The target is an SMI1-KNR4 cell-wall protein from Micromonosporaceae. Its binding site combines strands and loops bearing acidic and hydrophobic side chains with parts of nearby helices, including the one that ends the chain. The binder is a 65-residue minibinder. All the structures and outcomes here are computed predictions, and none comes from a laboratory measurement.

Target sequence: MSAHEDAEEFIRLVRANSQIANIAGGCDEDLIARAEAQLGLSLPLTYREFLRQLGECDIAGEEFYGVWARDDDRNVLFGAVRMTLEARRTSAMPAALVVFMSDGMGGLYAMDTAASDEEGEAPVVLWEPGGSIPGSILERAADSFGGFALKRTKRALAALQ

Starting binder sequence: MPLTAAEFVKQAREKAERKGFDLSEEKLEEVAKKYLPEAEEGEPIVFINKDGNVRLIVLKRKEER

The two are predicted to dock like this:
Amino acid sequence: MSAHEDAEEFIRLVRANSQIANIAGGCDEDLIARAEAQLGLSLPLTYREFLRQLGECDIAGEEFYGVWARDDDRNVLFGAVRMTLEARRTSAMPAALVVFMSDGMGGLYAMDTAASDEEGEAPVVLWEPGGSIPGSILERAADSFGGFALKRTKRALAALQ
Amino acid sequence: MPLTAAEFVKQAREKAERKGFDLSEEKLEEVAKKYLPEAEEGEPIVFINKDGNVRLIVLKRKEER
Repeated sequence: MSAHEDAEEFIRLVRANSQIANIAGGCDEDLIARAEAQLGLSLPLTYREFLRQLGECDIAGEEFYGVWARDDDRNVLFGAVRMTLEARRTSAMPAALVVFMSDGMGGLYAMDTAASDEEGEAPVVLWEPGGSIPGSILERAADSFGGFALKRTKRALAALQ
Repeated sequence: MPLTAAEFVKQAREKAERKGFDLSEEKLEEVAKKYLPEAEEGEPIVFINKDGNVRLIVLKRKEER
């Protein structure tokens, strides 16, 4: 399946399992543009679709950071934007990485936009604050956000009784 | 092992911070008291809605052999 098809199926699974999911609500184009401006990059297409459709979500214990703005100050962004900017500041994480999930052990799954492919997708890599070195080869977890999100969601659902 | 109240509060605070909510430890401890006793068999998962309300679900996972 393509990354786009993977992302569509991921979104379908989240919506189909609402009893064990939490969905923030889709981002409008202005909010996505603000996120890209604050990050200084263009977001991978399947992650952008995730933002547009769900905004942010938890599903079966898997939290996918999205983009969130407060009603009282829409220039202050949270979720992936906050986690990415903090990781850049505190661990020298390269500016091309966009954090969207914790590995539960202090590591951060991120999309590496410097390695974007011809279809507008970036591989998912693991950044370990305090361990990873800028410029080093990072562990690759998936070829795209869409593929990563679908695989993690299917695995989490299959692990339920 | 069930999640302790302290572990729950820590997880919920970290999630709240990512979402930009300033939830007090007192409020989170009240939620823990209400829900954790009923989560004795499973993994408690914290959800925080867009209005800042906290809820908990319990997931039962297959045991790893």

In the starting model, the binder's first helix presents Lys15, Arg18 and Lys19 to the target's Asp58, Glu63 and Glu56. Its two strands lie against the region around the target's Ile20 and Asn22, and its tail runs beside the target's C-terminus. Every change is made in the binder, and each trial is compared with the template, meaning the best design so far.

Does Asn49Glu rate as positive, negative or null for predicted affinity? Positive, most likely, and the variant becomes the template. Position 49 lies on the binder's first strand, where asparagine and glutamate alike only graze the target's Asn22. The change adds length and a negative charge but no new interaction. In the tail, Lys60 stops packing against the target's Gln161, and Lys62 against the target's Ala159. These contacts do not account for the gain.

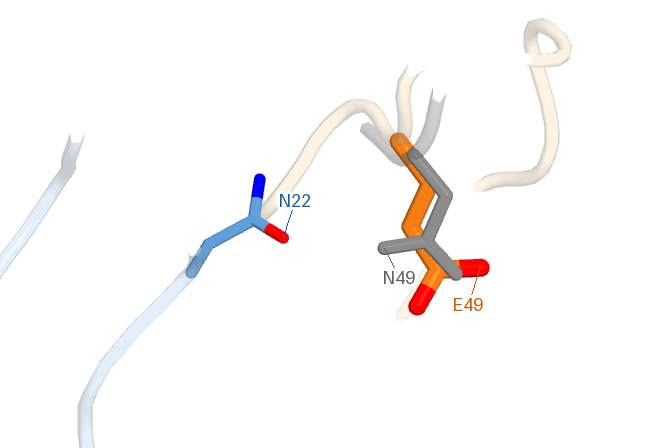
Asn49Glu beside the target's Asn22, with the old side chain in gray, the new one in orange and the target in blue. Only one of the repeated predictions is pictured each time, with dashes for its possible hydrogen bonds; the text counts only contacts that most of the models share.

Is predicted binding preserved in the Glu49Ala variant? No, it is greatly reduced, and the template keeps Glu49. With alanine, the binder cannot be placed on the target with confidence, so there are no new contacts to read. Glutamate only brushes the target's Asn22, which makes the size of the loss surprising. The position may matter through the binder's own structure.

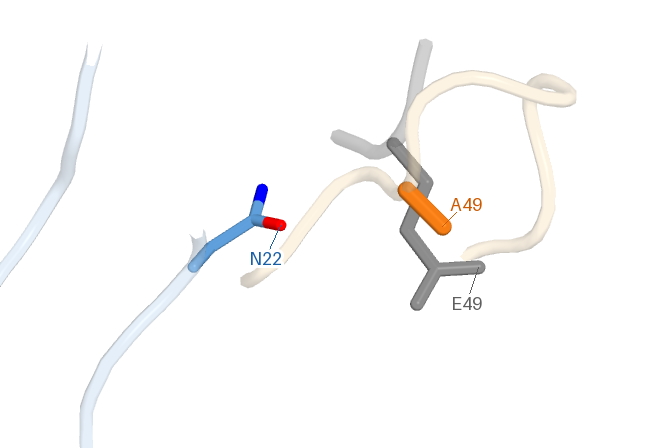
Glu49Ala and the target's Asn22.

Were the binder to carry Gly20Asp, how would it fare against the template? It is predicted to fare far worse, and Gly20 stays. This glycine sits in the loop after the first helix and makes a backbone hydrogen bond to the target's Arg70. Aspartate trades that bond for a salt bridge with the same arginine and rests against the target's Phe78, while the binder's Lys62 regains its packing on the target's Ala159. The exchange looks attractive, but glycine can take backbone angles that other residues find costly, and the turn may depend on that freedom.

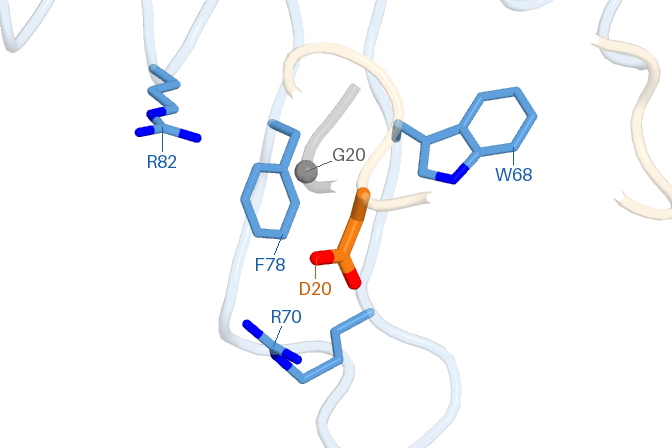
Gly20Asp among the target's Trp68, Arg70, Phe78 and Arg82.

If Lys15Arg + Arg61His were the only differences from the template, would binding remain the same? No, it is expected to decrease, so neither change is kept. On the first helix, Lys15 pairs with the target's Asp58 and lies against the target's Glu63, whereas arginine forms salt bridges with both. In the tail, Arg61 hydrogen-bonds to the backbone of the target's Ala60. Histidine gives this up, leaning on the target's Leu160 and making a backbone hydrogen bond to the target's Gln161. Either change could be responsible, but the added salt bridge is not enough to make the pair an improvement.

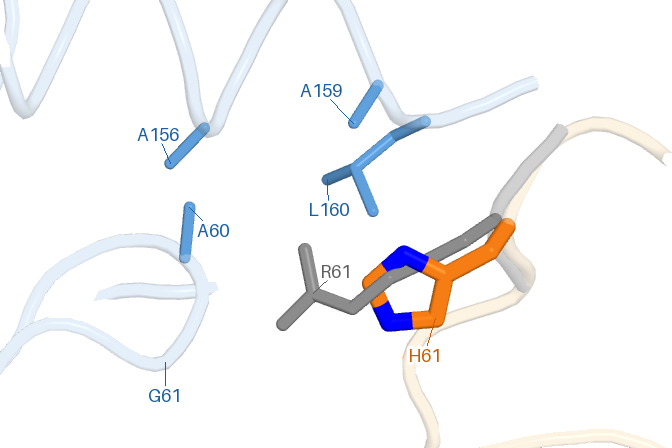
Arg61His with the target's Ala60, Gly61, Ala159 and Leu160.

Is Lys15Arg + Glu17Ala + Gly20Asp positive, negative or null for affinity? Strongly negative, by the prediction, and the template stands. Arg15 again bridges the target's Asp58 and Glu63. Position 17, on the same helix, hardly reaches the target's Arg82 as either glutamate or alanine. Asp20 lies against the target's Phe78, this time without a salt bridge to the target's Arg70. Since Gly20Asp does great harm alone, it is the natural suspect, although the other changes may contribute.

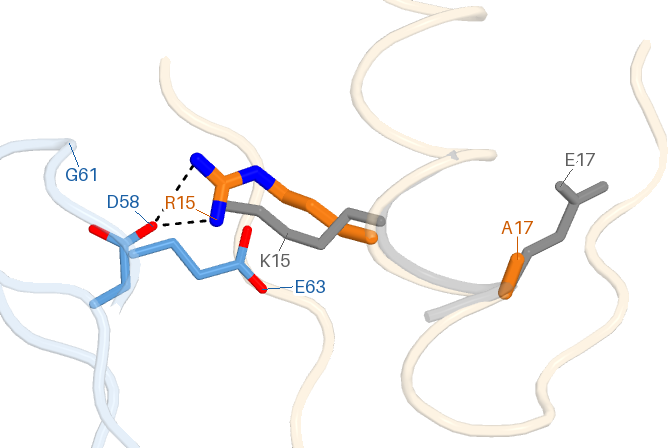
Lys15Arg + Glu17Ala with the target's Asp58, Gly61 and Glu63.

Does the Phe47Met + Arg55Gln + Lys60Glu variant preserve binding? No, modelled binding falls sharply, and all three changes are dropped. In the template, Phe47 on the first strand covers the target's Ile20, Ala21, Asn22 and Asp58. Arg55 on the second strand hydrogen-bonds to the backbone of the target's Ala21, and Lys60 pairs backbone to backbone with the target's Gln161. The variant has no reliable docked position. Losing a broad, rigid ring could matter, as could making the binder more negative against an acidic target, but this trial cannot separate the two.

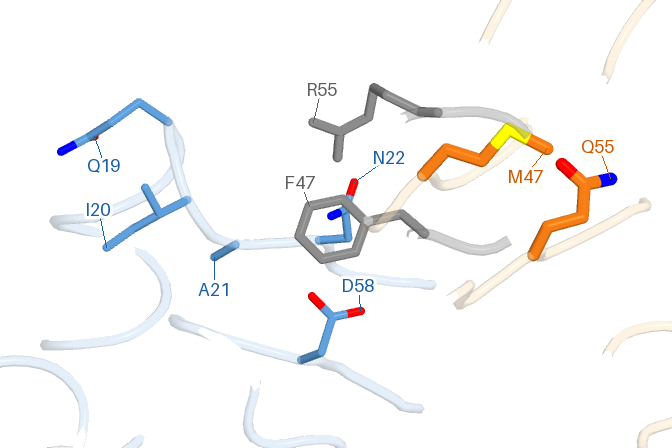
Phe47Met + Arg55Gln with the target's Gln19, Ile20, Ala21, Asn22 and Asp58.

How would a binder carrying Pro37Ala + Lys62His fare relative to the template? Likely better, according to the model, and it becomes the new template. Position 37 is in the second helix and has no lasting contact with the target before or after. Alanine restores the backbone NH that proline lacks, which may steady that helix. In the tail, His62 keeps the lysine's backbone pairing with the target's Ala159, adds a hydrogen bond to that residue's backbone and packs against it. It still touches the target's Gln161 but leaves the target's Leu160. Elsewhere, Arg55 loses its bond to the target's Ala21. Neither change can be credited alone.

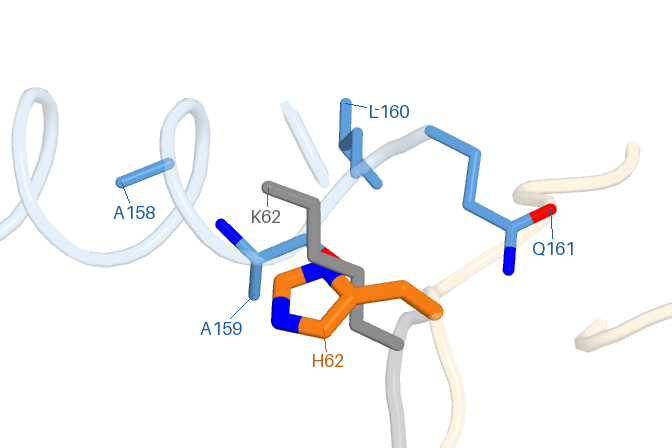
Lys62His with the target's Ala158, Ala159, Leu160 and Gln161.

With Lys60Arg + His62Lys as the only differences, would binding remain the same? Yes, it is predicted to stay about the same, and the template is retained. Arg60 keeps the backbone pairing with the target's Gln161 and also packs against it. Lys62 keeps the backbone pairing with the target's Ala159, but moves its other hydrogen bond to the backbone of the target's Ala158 and rests on the target's Leu160 and Gln161. The binder's Arg61 shifts its hydrogen bond from the target's Ala60 to the target's Gln161. The tail seems to have several arrangements of similar worth, perhaps because backbone bonds ask little of the side chain.

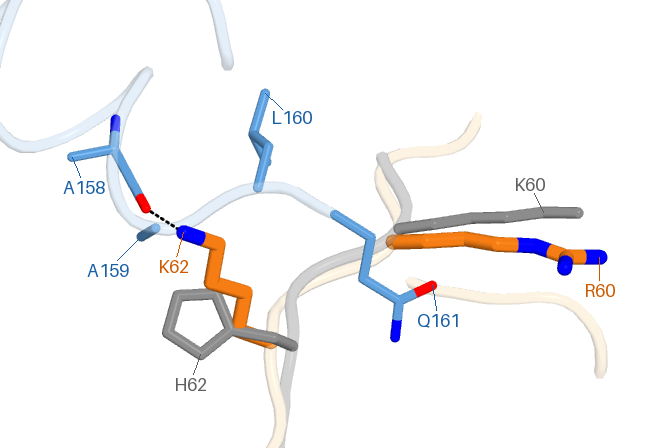
Lys60Arg + His62Lys with the target's Ala158, Ala159, Leu160 and Gln161.

Does Ile48Leu + Glu63His count as positive, negative or null for predicted affinity? Negative, most likely, so both changes are set aside. Position 48, on the first strand, makes a backbone hydrogen bond to the target's Asn22 with either side chain. The binder's position 63, in the tail, holds no stable contact in either form. The interface offers no clear reason for the decline. One possibility is that isoleucine, which branches close to the backbone, supports the strand better than leucine does.

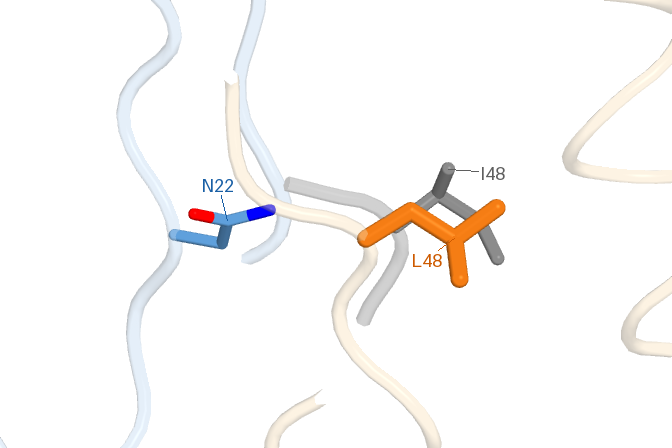
Ile48Leu and the target's Asn22.

Is binding to the target preserved in the Arg18Asn + Gly20Met variant? No, it is predicted to be much weaker, and the template is unchanged. Arg18, on the first helix, forms a salt bridge with the target's Glu63, lies against the target's Tyr65 and Met83, and pairs backbone to backbone with the target's Gly79. Gly20 only skims the target's Phe78 in this template. The model finds no dependable placement for the variant. Asparagine lacks both the reach and the charge of arginine, and methionine, like aspartate earlier, may strain the glycine turn. Either could explain the loss.

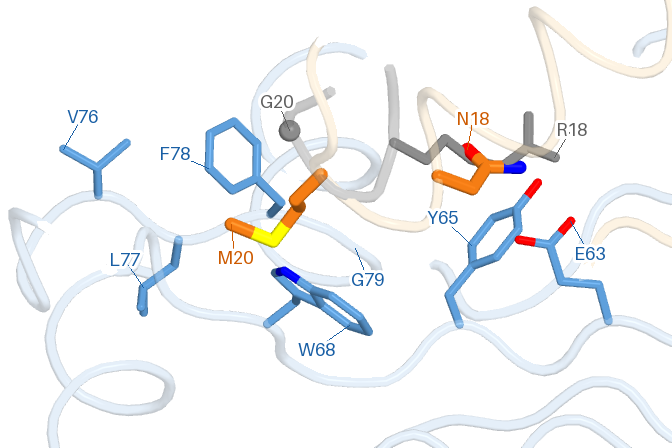
Arg18Asn + Gly20Met laid onto the template's pose, with the target's Glu63, Tyr65, Phe78 and Gly79.

Were the binder to carry Glu49Asp, how would it compare with the template? It would likely be far worse in predicted binding, so Glu49 stays. In this template the glutamate has no persistent contact with the target. Aspartate keeps the charge on a shorter side chain and just brushes the target's Asn22 and Trp68, while Arg55 recovers its bond to the backbone of the target's Ala21. Such faint differences leave so large a drop unexplained.

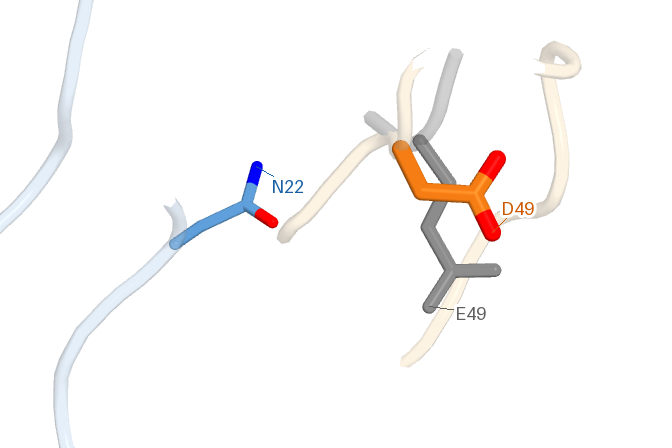
Glu49Asp and the target's Asn22.

If only Ile57Val + His62Lys set a variant apart from the template, would binding remain the same? Yes, the computed result is about level, and the changes are not adopted. On the second strand, valine packs against the target's Ile20 just as isoleucine does, despite being one carbon smaller. Lys62 again keeps the backbone pairing with the target's Ala159, bonds to the backbone of the target's Ala158 and lies on the target's Leu160 and Gln161. This is a further hint that the tail accepts lysine or histidine here.

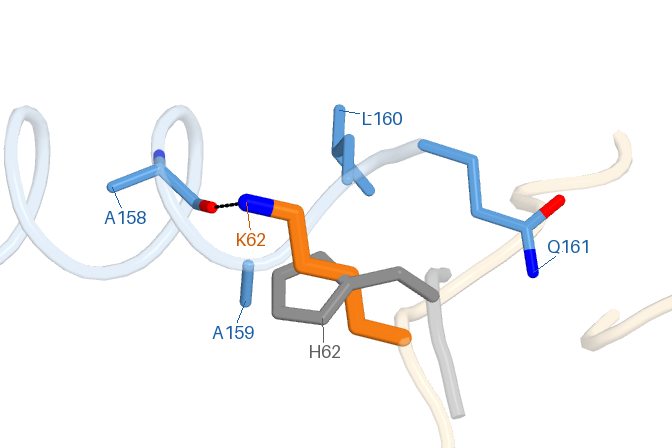
His62Lys with the target's Ala158, Ala159, Leu160 and Gln161.

Is Glu49Asp + Lys60Arg + His62Lys positive, negative or null for affinity? Positive, the prediction suggests, and this variant takes over as the template. Asp49 only grazes the target's Trp68. The tail loosens: positions 60 and 62 lose their backbone pairings with the target's Gln161 and Ala159, leaving Arg60 in faint contact with the target's Ala159 and Leu160, and Lys62 with that same alanine. Arg61 also loses its bond to the target's Ala60. The contacts do not explain the improvement. Glu49Asp alone is very harmful and the tail pair alone is neutral, so the gain belongs to the combination, and the separate results do not add up to it.

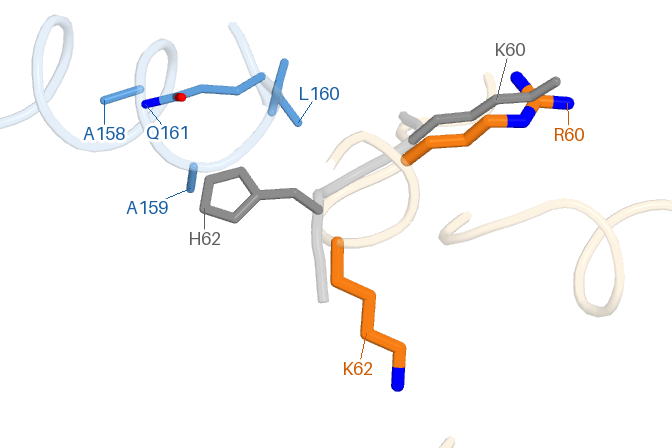
Lys60Arg + His62Lys with the target's Ala158, Ala159, Leu160 and Gln161.

Does the Arg60Phe + Glu64Tyr + Arg65Lys variant retain its binding? No, a large reduction is predicted, and none of the changes is carried forward. All three lie in the tail. Where Arg60 scarcely touches the target, Phe60 pairs backbone to backbone with the target's Gln161 and packs against it. Positions 64 and 65 make no regular contact before or after. Exposed aromatic rings or the lost charge at position 60 may be unfavorable, but the evidence is thin. Closer contact in the tail again fails to signal a better design.

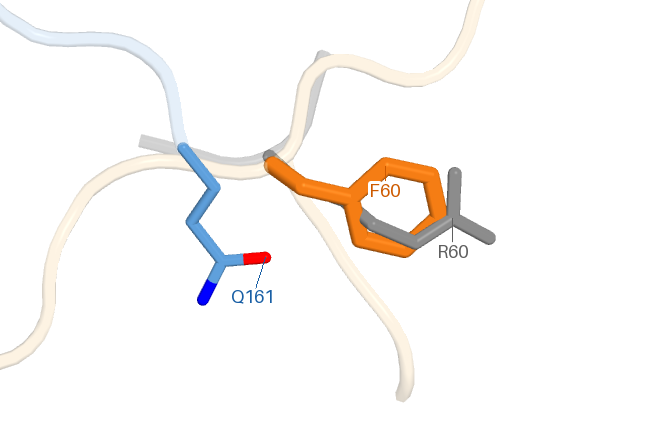
Arg60Phe and the target's Gln161.

How would Lys10Glu + Ile45Val + Phe47Leu fare against the template? Likely worse, in the model, and the template holds. Position 10, on the first helix, stays clear of the target, though the change reverses its charge. On the first strand, Val45 rests on the target's Gly61 as isoleucine does. Leu47 still meets the target's Asn22 and Asp58 but loses the phenylalanine's contact with the target's Ile20 and Ala21. That smaller footprint is a plausible cause, although it is not tested alone.

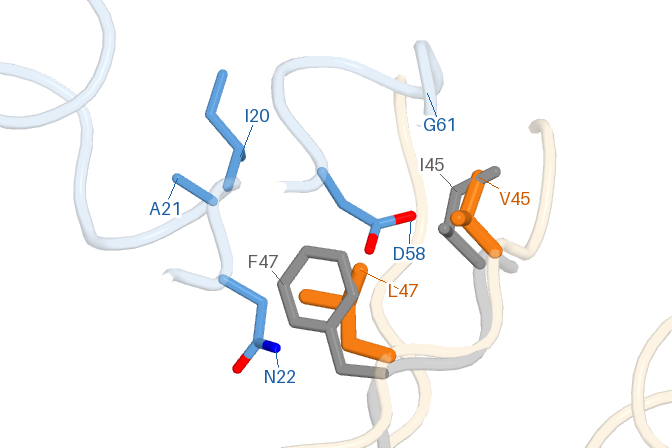
Ile45Val + Phe47Leu with the target's Ile20, Ala21, Asn22, Asp58 and Gly61.

If Lys15Asn + Phe47Gln + Arg61Ile were the only differences from the template, would binding stay the same? No, it is expected to decrease greatly, and the changes are discarded. Asn15 loses the salt bridge with the target's Asp58 and hardly reaches the target's Glu63. Gln47 hydrogen-bonds to the target's Asp58 and to the backbone of the target's Ala21, and still lies against the target's Asn22, but it leaves the target's Ile20. Position 61 is marginal to the interface with either residue. The new polar bonds apparently cannot make up for the combined loss of charge pairing and aromatic packing.

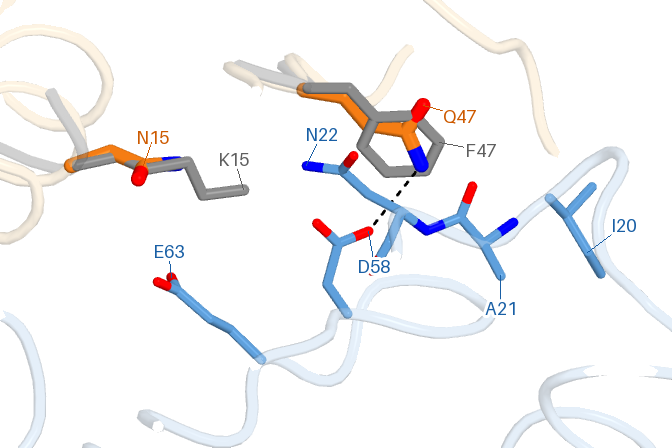
Lys15Asn + Phe47Gln with the target's Ile20, Ala21, Asn22, Asp58 and Glu63.

Does Ile57Val rate as positive, negative or null for predicted affinity? Null, most likely, and the template keeps Ile57. Both side chains pack against the target's Ile20. Both are also hydrophobic and well suited to a strand, which probably explains why the missing carbon makes so little difference.

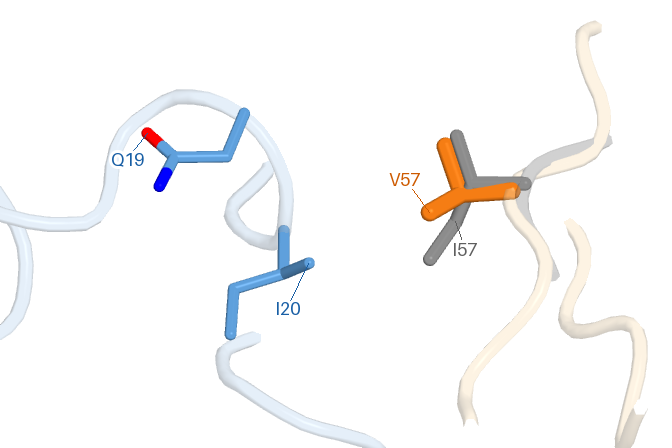
Ile57Val with the target's Gln19 and Ile20.

The best design overall is the template established by Glu49Asp + Lys60Arg + His62Lys. Because position 62 returns to lysine, it differs from the start by Pro37Ala + Asn49Asp + Lys60Arg. Its interface is modelled with confidence, and it is predicted to bind far better than the starting design, although none of these three residues makes a firm contact with the target.

Its sequence is: MPLTAAEFVKQAREKAERKGFDLSEEKLEEVAKKYLAEAEEGEPIVFIDKDGNVRLIVLRRKEER

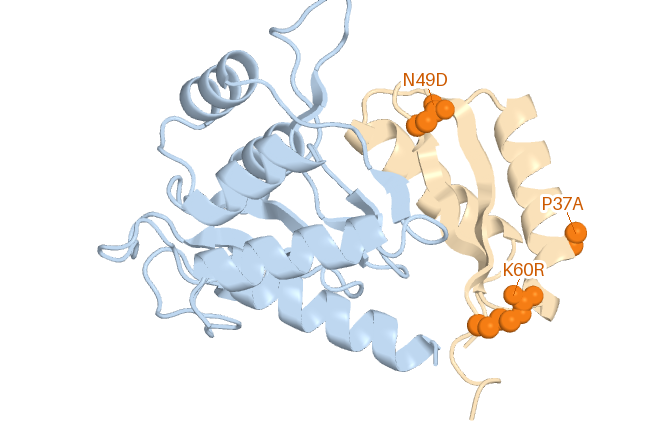
The whole final complex, with the target in pale blue, the binder in pale orange and the side chains that differ from the start as orange spheres.

Against this target, the predictions favor long, positively charged side chains on the binder's first helix: Lys15 for the target's Asp58, Arg18 for its Glu63, Tyr65 and Met83, and Lys19 for its Glu56. They also favor hydrophobic strands, with Phe47 spread over the target's Ile20, Ala21, Asn22 and Asp58, isoleucine or valine at position 57 against the target's Ile20, and Ile48 offering its backbone to the target's Asn22. The binder's Ile45 rests on the target's Gly61, its Leu59 on the target's Ile20, Ala60 and Leu160, and its Phe21 and Lys50 on the target's Trp68, though these residues are not tested singly.

The predictions argue against replacing Gly20. They also disfavor short, neutral residues at positions 15 and 18 and the loss of the ring at position 47, with the caution that those changes are only seen in combinations. Position 49 is sensitive despite its slight contact: alanine fares badly, glutamate does well, and aspartate is favored only alongside Arg60 and Lys62. In the tail they favor those basic residues in that combination, and extra contacts with the target's C-terminus are no guide to better predicted binding.